Designing an antibody Fv against a bacterial acylphosphatase

The target is a bacterial acylphosphatase, a small enzyme that hydrolyzes acyl phosphates. Its site spans a sheet of strands and adjoining loops, with acidic side chains beside a hydrophobic patch.

Target sequence: METRCYTVTGRVQGVGFRFTARQTARKLEIKGWVRNNPDGSVTVLAHAERHALDALESFLQRGPYGARVDGVDVEIVENTDVGEEFHVRH

Starting design: VH: EVKLQESGPSLVKPSQTLSLTCSVTGDSITRGSWSWIRQFPGNRLEYMGFVNSNGKAYYNPSLKSRISITRDTSKNQYYLDLNSVTTEDTAVYYCANGSLEYWGQGTTVTVSS VL: DIELTQSPATLSVTPGNSVSISCRASQSLELSPDLVMLFWYQQKSHESPRLLIKYRNQLLSGIPSRFSGSGSGTDFTLSINSVETEDLAVYFCQQKMTILPTFGGGTKLEIK

Here is the predicted structure of the unmutated complex.
């Protein structure tokens, strides 16, 4: 189990990114959240086993239909309470 | 272990282009983002920009018309070009990974006639 | 741009005493209650910056436990309990609310 903070850049807002990320995370039993940032990027905080996080990361690299993902940065975050579900945050 | 090393000229004349190279070992520059930061005399740090995993670059708006960050994945290197330099561009230039956990040692660049 | 203001600019301390360094942001750095986008760096003379603390209060592996981070909203603190002579450095805060980070102006810690 680990927690990763992803920053997704590109044309990634207004394209169903957060909704699709939540659906993907829930199928993978990932806890955390996804949020649009004021600068046009998307942040994903995700807590799960490494193999589940790797699968989510592959989705983030592709993005949903209509998105253009220019990059995905990942950082390990320790000692963070992520709750019991995966939510969209505003 | 990720290691970054800056290289390039230590002296550049005003109005010329400052060109620096960051050589990366221990990780592929196709993974994640790769940054340039500079530190002015008096310690102030300025984040200059980065190139992401797909090769797209993002720049500090204060430098946008003068800065270019590019890469060569076959050499595992990425580059800074800063055009039309003035004495105010005199600084220590660092390369670093996207999380800013691993930094190069820095290279001092002086802009002087 | 999110501006970060550090205080004091210089701090002198006798070894064994504790110190606090302040960082104030022009906007909240709470991306969510469980993710605060504030980072602390240490820079010793003639060295590159060294990351000490991520996300307000998460010490990197290998950083002494006498270092800690706290705060919320716009106001953050780096604390050093029982300062040691090796802690002589300049300390910087840094925000990552945006994809282009900004840094505080630095606080120089001097040893008496």
């Amino acid at each position: 189990m680990e927690t990763r903070c992803y920053t997704v850049t590109g044309r990634v807002q207004g394209v169903g990114f957060r909704f699709t990320a939540r659906q993907t995370a829930r199928k993978l039993e990932i806890k955390g959240w996804v949020r649009n940032n004021p600068d046009g990027s998307v942040t994903v905080l995700a807590h799960a086993e490494r193999h589940a996080l790797d699968a989510l990361e592959s989705f983030l690299q592709r993005g949903p239909y209509g998105a253009r993902v220019d990059g995905v940065d990942v950082e390990i975050v320790e000692n963070t309470d992520v709750g019991e579900e995966f939510h969209v945050r505003h | 272990e990720v290691k970054l090393q800056e290289s390039g000229p230590s002296l550049v004349k005003p109005s010329q282009t400052l060109s620096l190279t960051c050589s990366v070992t221990g990780d592929s520059i196709t993974r994640g983002s790769w940054s340039w930061i500079r530190q002015f005399p008096g310690n102030r740090l300025e984040y200059m920009g980065f190139v992401n995993s797909n090769g797209k670059a993002y720049y500090n708006p204060s430098l946008k018309s003068r800065i270019s960050i590019t890469r060569d994945t076959s050499k595992n290197q990425y580059y800074l070009d800063l055009n039309s330099v003035t004495t105010e561009d005199t600084a220590v230039y660092y390369c670093a990974n996207g999380s800013l956990e691993y930094w190069g040692q820095g290279t001092t660049v002086t802009v002087s006639s | 741009d999110i501006e970060l203001t550090q205080s004091p600019a210089t701090l002198s301390v006798t070894p064994g005493n504790s110190v606090s360094i302040s960082c104030r942001a022009s906007q909240s750095l709470e991306l969510s209650p469980d993710l605060v986008m504030l980072f602390w760096y240490q820079q010793k003379s003639h060295e590159s910056p060294r990351l000490l603390i991520k996300y307000r209060n998460q010490l990197l592996s290998g950083i002494p436990s006498r270092f800690s981070g706290s705060g919320s909203g716009t106001d953050f603190t780096l604390s050093i309990n029982s300062v040691e002579t090796e802690d002589l450095a300049v300390y910087f805060c840094q925000q990552k609310m945006t994809i282009l980070p900004t840094f505080g102006g630095g606080t120089k810690l001097e040893i008496k």

All structures and outcomes here are computed rather than measured, and each effect comes from comparing predicted interfaces. Numbering is sequential along each chain. Binder residues are marked heavy or light, and unmarked residues belong to the target.

1. Is heavy S53K predicted to be beneficial, detrimental or neutral? Result: Detrimental. Heavy Ser53, in CDR-H2, only grazes Asp70, Gly71 and Val72. Lysine might seem to suit the nearby acid, but the design has no reliable pose, perhaps because a long side chain fits poorly here.

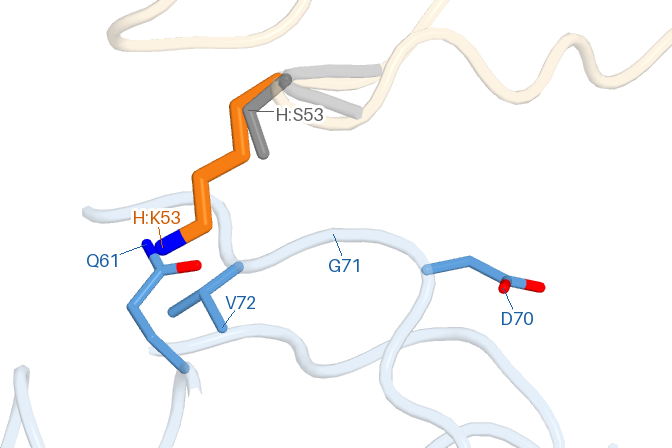
Heavy S53K is laid onto the earlier pose near target Asp70, Gly71 and Val72, with the old side chain gray, the new one orange and target residues blue. Only one of the repeated predictions is pictured each time, with dashes for its possible hydrogen bonds; the description keeps to bonds found in a majority of the models.

2. What is the expected effect of light I99Q on binding? Result: Expected to diminish it. Light Ile99, in CDR-L3, rests against Thr9 and Asp39, and its backbone hydrogen-bonds to Asp39. Glutamine cannot be placed with confidence, and its polar amide may be a poor substitute for branched hydrocarbon.

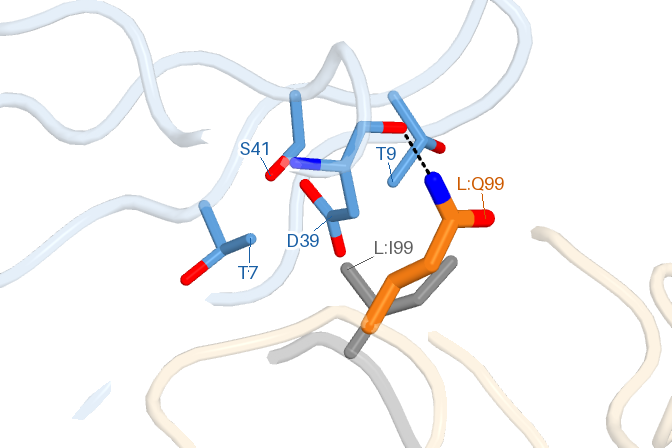
Light I99Q is shown with target Thr9 and Asp39.

3. Does light L35M weaken or strengthen the modelled association? Result: Weakens it. Light Leu35, in CDR-L1, lies against the ring of Trp33. Methionine is also hydrophobic, though more flexible. Its placement is uncertain, so the contacts do not explain the loss.

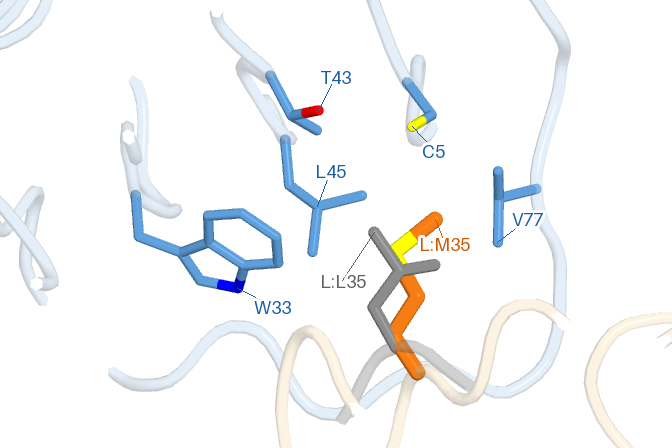
Light L35M is shown with target Trp33, Leu45 and Val77.

4. Is heavy N54L with light S32Y a predicted improvement over the running best? Result: No, a step backward. Heavy Asn54, in CDR-H2, hydrogen-bonds to the backbone of Val69 and Asp70, while light Ser32, in CDR-L1, touches Trp33 and bonds to Arg89. Leucine lacks the bonding amide, and tyrosine adds considerable bulk. Either could be responsible, and the new pose is unresolved.

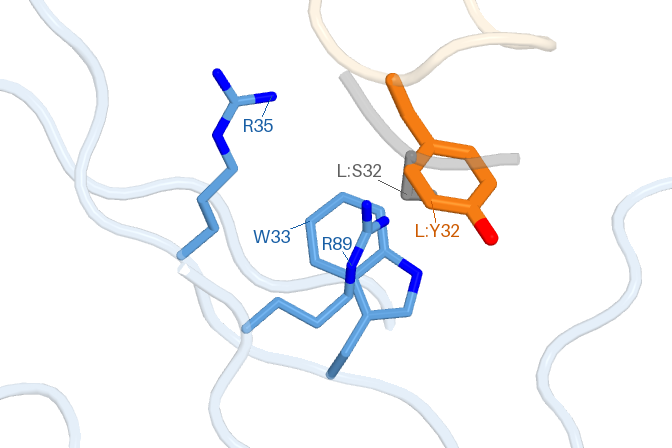
Light S32Y is shown with target Trp33, Arg35 and Arg89.

5. Are light K54Y and light Q58N together predicted to make the binder stickier? Result: No, less sticky. Light Lys54, in the framework, hydrogen-bonds to the backbone of Ile76, and light Gln58, in CDR-L2, to that of Glu78. The replacements may not reach these partners, but no dependable pose emerges, and neither mutation can be singled out.

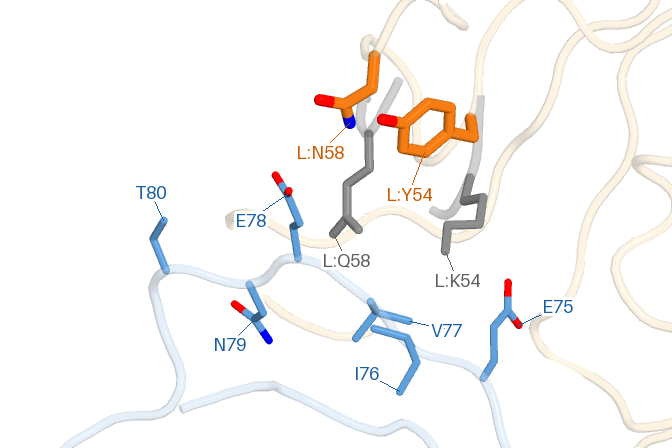
Light Q58N and K54Y are shown with target Ile76, Val77 and Glu78.

6. Which label fits the prediction for light M37K: beneficial, detrimental or neutral? Result: Beneficial. Light Met37, in CDR-L1, has no consistent target contact, and lysine only brushes Cys5 and Thr7. Light Leu35 gains contact with Leu45, while light Leu31 loses its backbone bond to Arg35 and light Ser32 its packing against Trp33. These shifts offer no clear explanation, though positive charge may suit the acidic surface. This design becomes the running best.

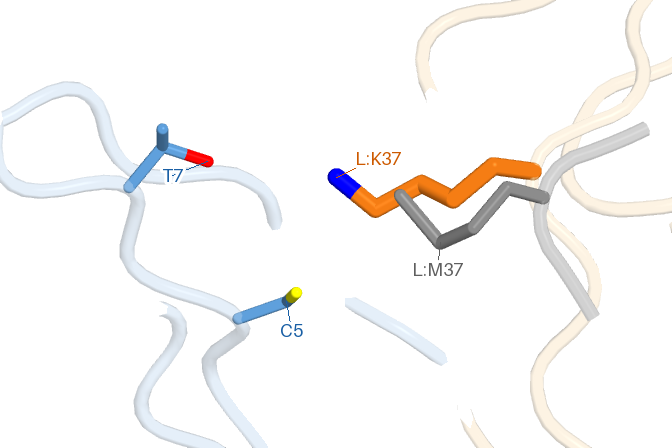
Light M37K is shown with target Cys5 and Thr7.

7. How are light L31K and light I99F together expected to affect binding? Result: They should diminish it greatly. Light Leu31, in CDR-L1, sits against Trp33 and Arg35, and light Ile99 against Thr9 and Asp39. The new arrangement is uncertain. Lysine could be repelled by Arg35, or phenylalanine could be too bulky.

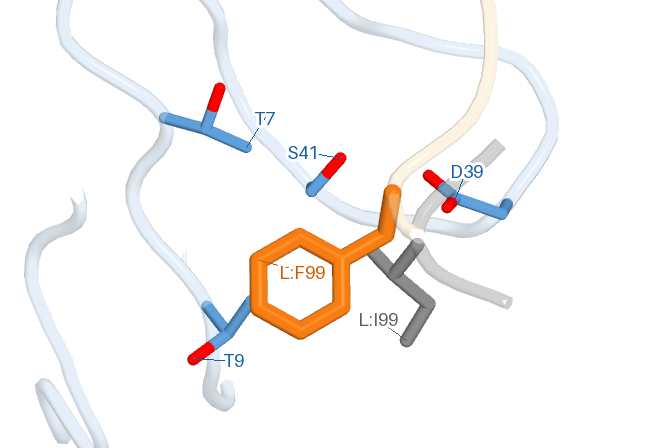
Light I99F is shown with target Thr9 and Asp39.

8. Does light I99V weaken or strengthen the predicted association? Result: Neither. Valine preserves the packing against Thr9 and Asp39 and the backbone bond, and light Leu31 regains its bond to Arg35. A smaller branched hydrocarbon apparently suffices, but the running best keeps isoleucine.

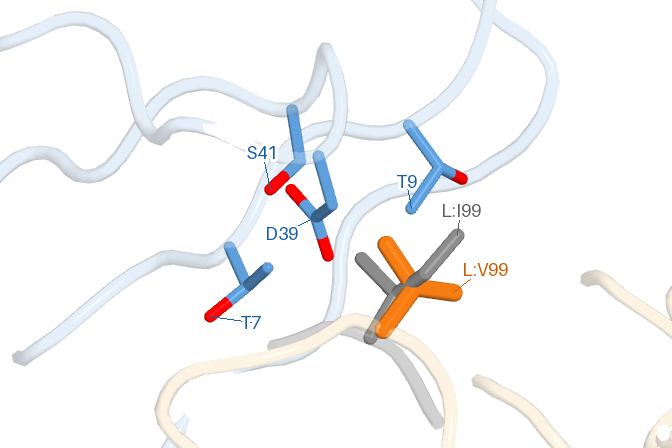
Light I99V is shown with target Thr9 and Asp39.

9. Is light Q58Y a computed improvement over the running best? Result: No, it is on par. Tyrosine lies along Glu78 and Asn79, bonding to the backbone of Asn79 instead of Glu78. Light Lys96 gains a salt bridge to Asp73, but heavy Ser33 and heavy Asn54 lose backbone bonds to Asp73 and Asp70, respectively. The changes may cancel, and the mutation is not kept.

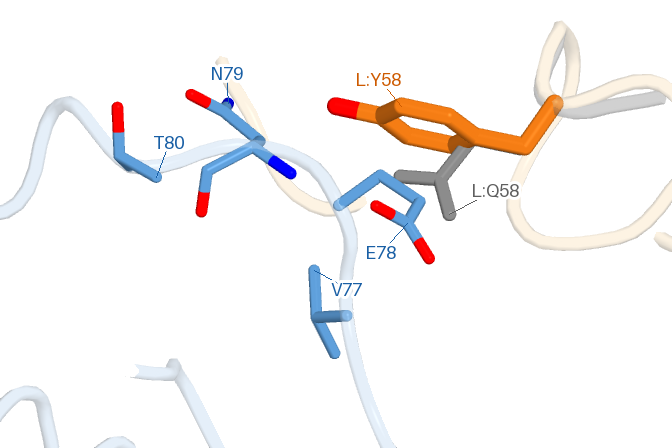
Light Q58Y is shown with target Glu78 and Asn79.

10. Do heavy S33Q and light D34N make the modelled binder stickier? Result: Yes, stickier. In CDR-H1, heavy Ser33 hydrogen-bonds to Asp73, whereas glutamine leans against it. In CDR-L1, light Asp34 contacts Thr80 and Asp81, whereas asparagine only skims Asn79 and Thr80. Light Lys96 gains a salt bridge to Asp73, and heavy Asn54 loses its bond to Val69. Removing a negative charge beside Asp81 plausibly helps, but neither mutation is tested alone. Both are carried forward.

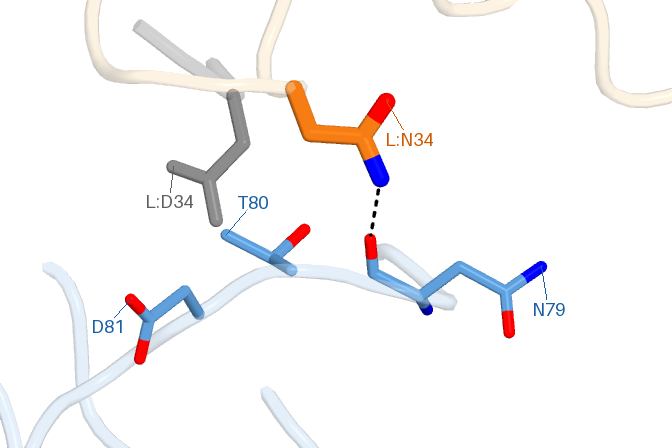
Light D34N is shown with target Asn79, Thr80 and Asp81.

11. Is the computed effect of light S32E beneficial, detrimental or neutral? Result: Neutral. Light Ser32 now makes only glancing contacts. Glutamate hydrogen-bonds to Trp33, packs against it and Leu45, and forms a salt bridge with Arg89. The cost of stripping water from a carboxylate may offset these gains. Serine stays.

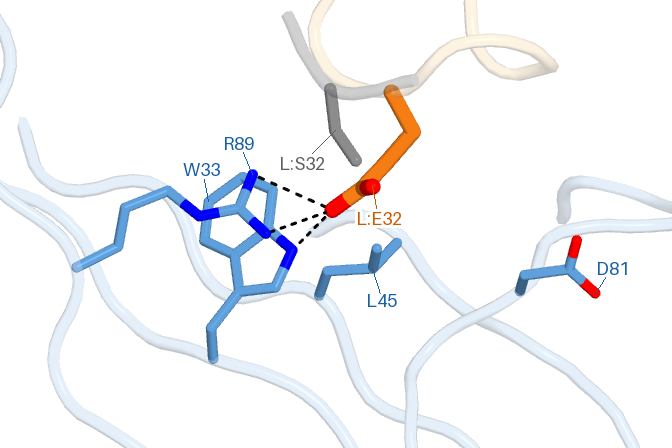
Light S32E is shown with target Trp33, Leu45 and Arg89.

12. What effect on binding should we expect from light K96R? Result: Essentially none is expected. Light Lys96, in CDR-L3, forms salt bridges with Asp73 and Glu75, while arginine scarcely reaches Glu75. Retaining the positive charge may matter more than exact pairing. Lysine stays.

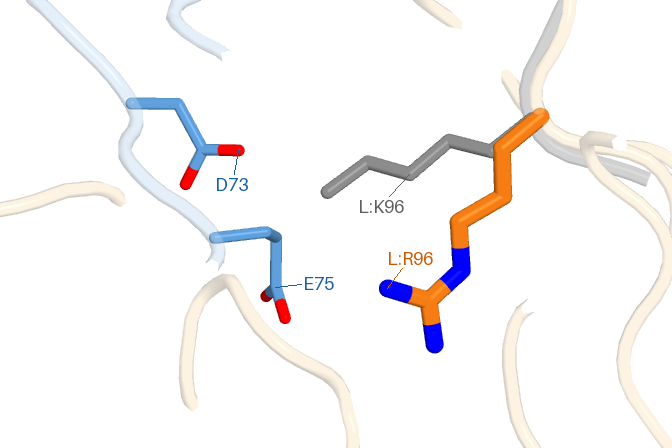
Light K96R is shown with target Asp73 and Glu75.

13. Do light L31S and light Q58R weaken or strengthen the predicted association? Result: They weaken it sharply. Light Leu31 rests on Trp33, and light Gln58 bonds to the Glu78 backbone. Serine offers the ring much less hydrophobic surface, but arginine could also contribute, and there is no trustworthy pose to inspect.

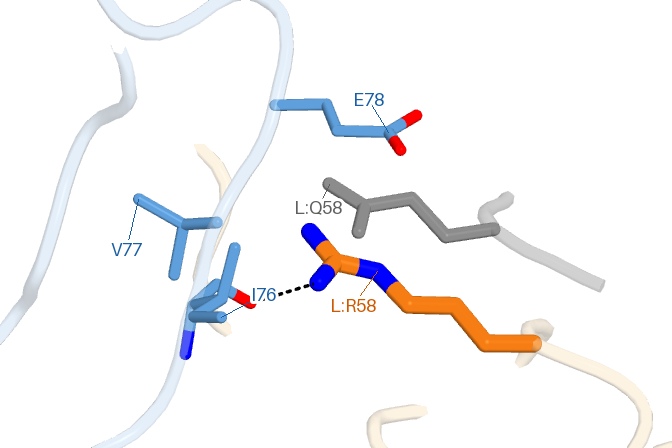
Light Q58R is shown with target Ile76, Val77 and Glu78.

14. Is heavy S53H predicted to improve on the running best? Result: No, it is a large step backward. Heavy Ser53 lightly touches Gln61, Asp70 and Gly71, and histidine leaves the pose in doubt. Since lysine also fares worse here, the position may need a small residue, whether for space or for loop shape.

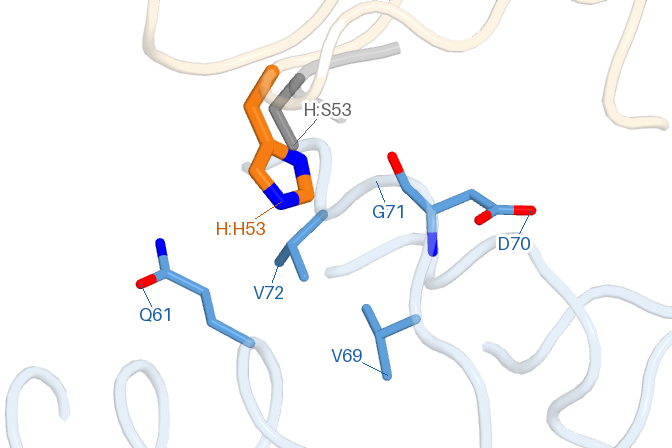
Heavy S53H is shown with target Gln61, Asp70 and Gly71.

15. Is light L35F expected to make the binder stickier? Result: Yes, much stickier. Light Leu35 now lies against Leu45 and Val77, whereas phenylalanine meets Cys5 and Val77. Light Ser32 and the backbone of light Pro33 gain hydrogen bonds to Thr80, and heavy Tyr58 settles against Asp70. Heavy Asn52 loses its packing with Gly71, light Tyr55 its packing with Val77, and light Gln58 its bond to Glu78. A broad, rigid ring may cover this hydrophobic patch better than leucine or flexible methionine, although methionine is tested in an earlier background. This design becomes the running best.

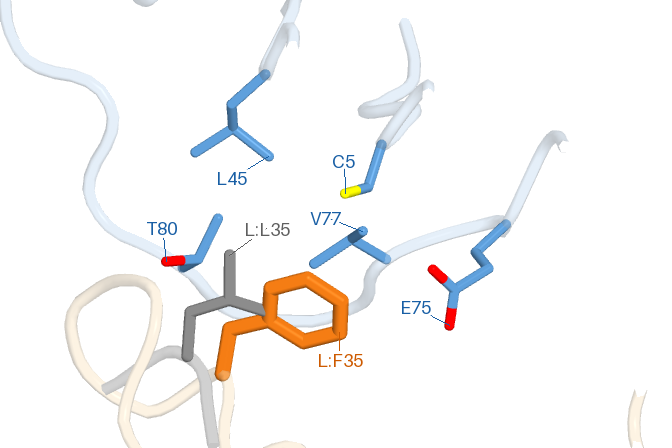
Light L35F is shown with target Cys5, Leu45 and Val77.

16. Is light L31H with light N34R predicted to be beneficial, detrimental or neutral? Result: Strongly detrimental. Light Leu31 packs against Trp33 and bonds through its backbone to Arg89, while light Asn34 just grazes Asn79. Histidine may disturb the packing, or arginine may crowd the loop. Without a credible pose the cause remains open, and neither is kept.

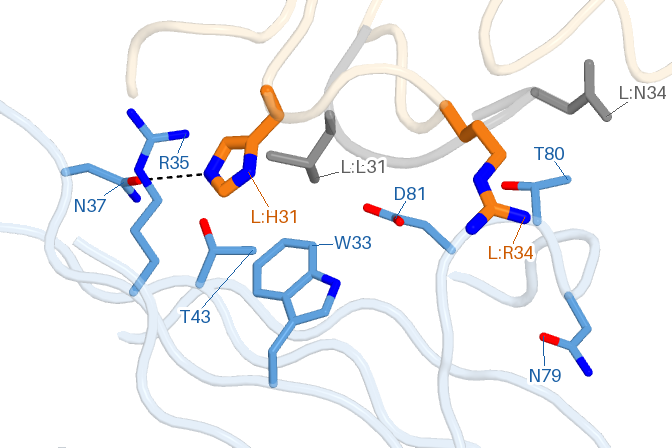
Light L31H and N34R are shown with target Trp33, Arg35 and Asn79.

The best overall is design 15, which carries heavy S33Q and light D34N, L35F and M37K. It is predicted to bind far better than the starting design, and its interface is modelled with confidence.

Final design: VH: EVKLQESGPSLVKPSQTLSLTCSVTGDSITRGQWSWIRQFPGNRLEYMGFVNSNGKAYYNPSLKSRISITRDTSKNQYYLDLNSVTTEDTAVYYCANGSLEYWGQGTTVTVSS VL: DIELTQSPATLSVTPGNSVSISCRASQSLELSPNFVKLFWYQQKSHESPRLLIKYRNQLLSGIPSRFSGSGSGTDFTLSINSVETEDLAVYFCQQKMTILPTFGGGTKLEIK

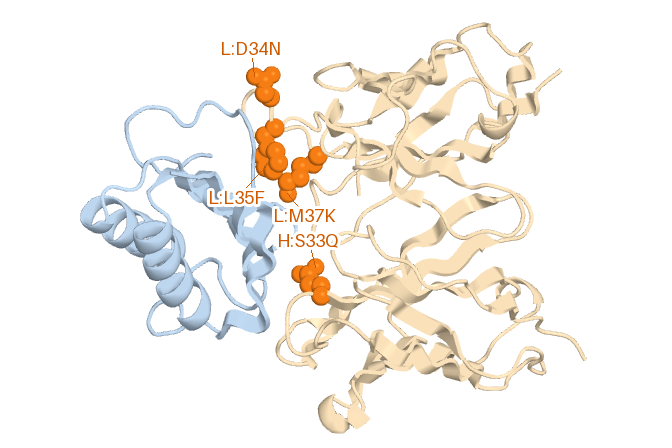
The final complex shows the target in pale blue and the binder in pale orange, with side chains that differ from the start as orange spheres.

What does this target want from a binder? The predictions favor hydrophobic side chains of the appropriate shape: phenylalanine at light 35 against Cys5 and Val77, and isoleucine or valine at light 99 against Thr9 and Asp39. Light Leu31 on Trp33 also looks worth keeping, although its replacements are only tested alongside other mutations.

Facing the target's acids, they favor positive charges and hydrogen-bond donors. In the final model, light Lys37 pairs with Glu75 and light Lys96 with Asp73, while light Tyr55 bonds to Glu75. Heavy Asn52, heavy Asn54, heavy Lys56 and heavy Tyr58 gather around Asp70, and light Ser32 and light Pro33 hold Thr80. Neutral amides at heavy 33 and light 34 are favored as a pair.

The predictions discourage large side chains at heavy 53, glutamine at light 99 and, at least in the starting background, methionine at light 35. They also caution against judging by added contacts alone, since even a new salt bridge can leave predicted binding unchanged.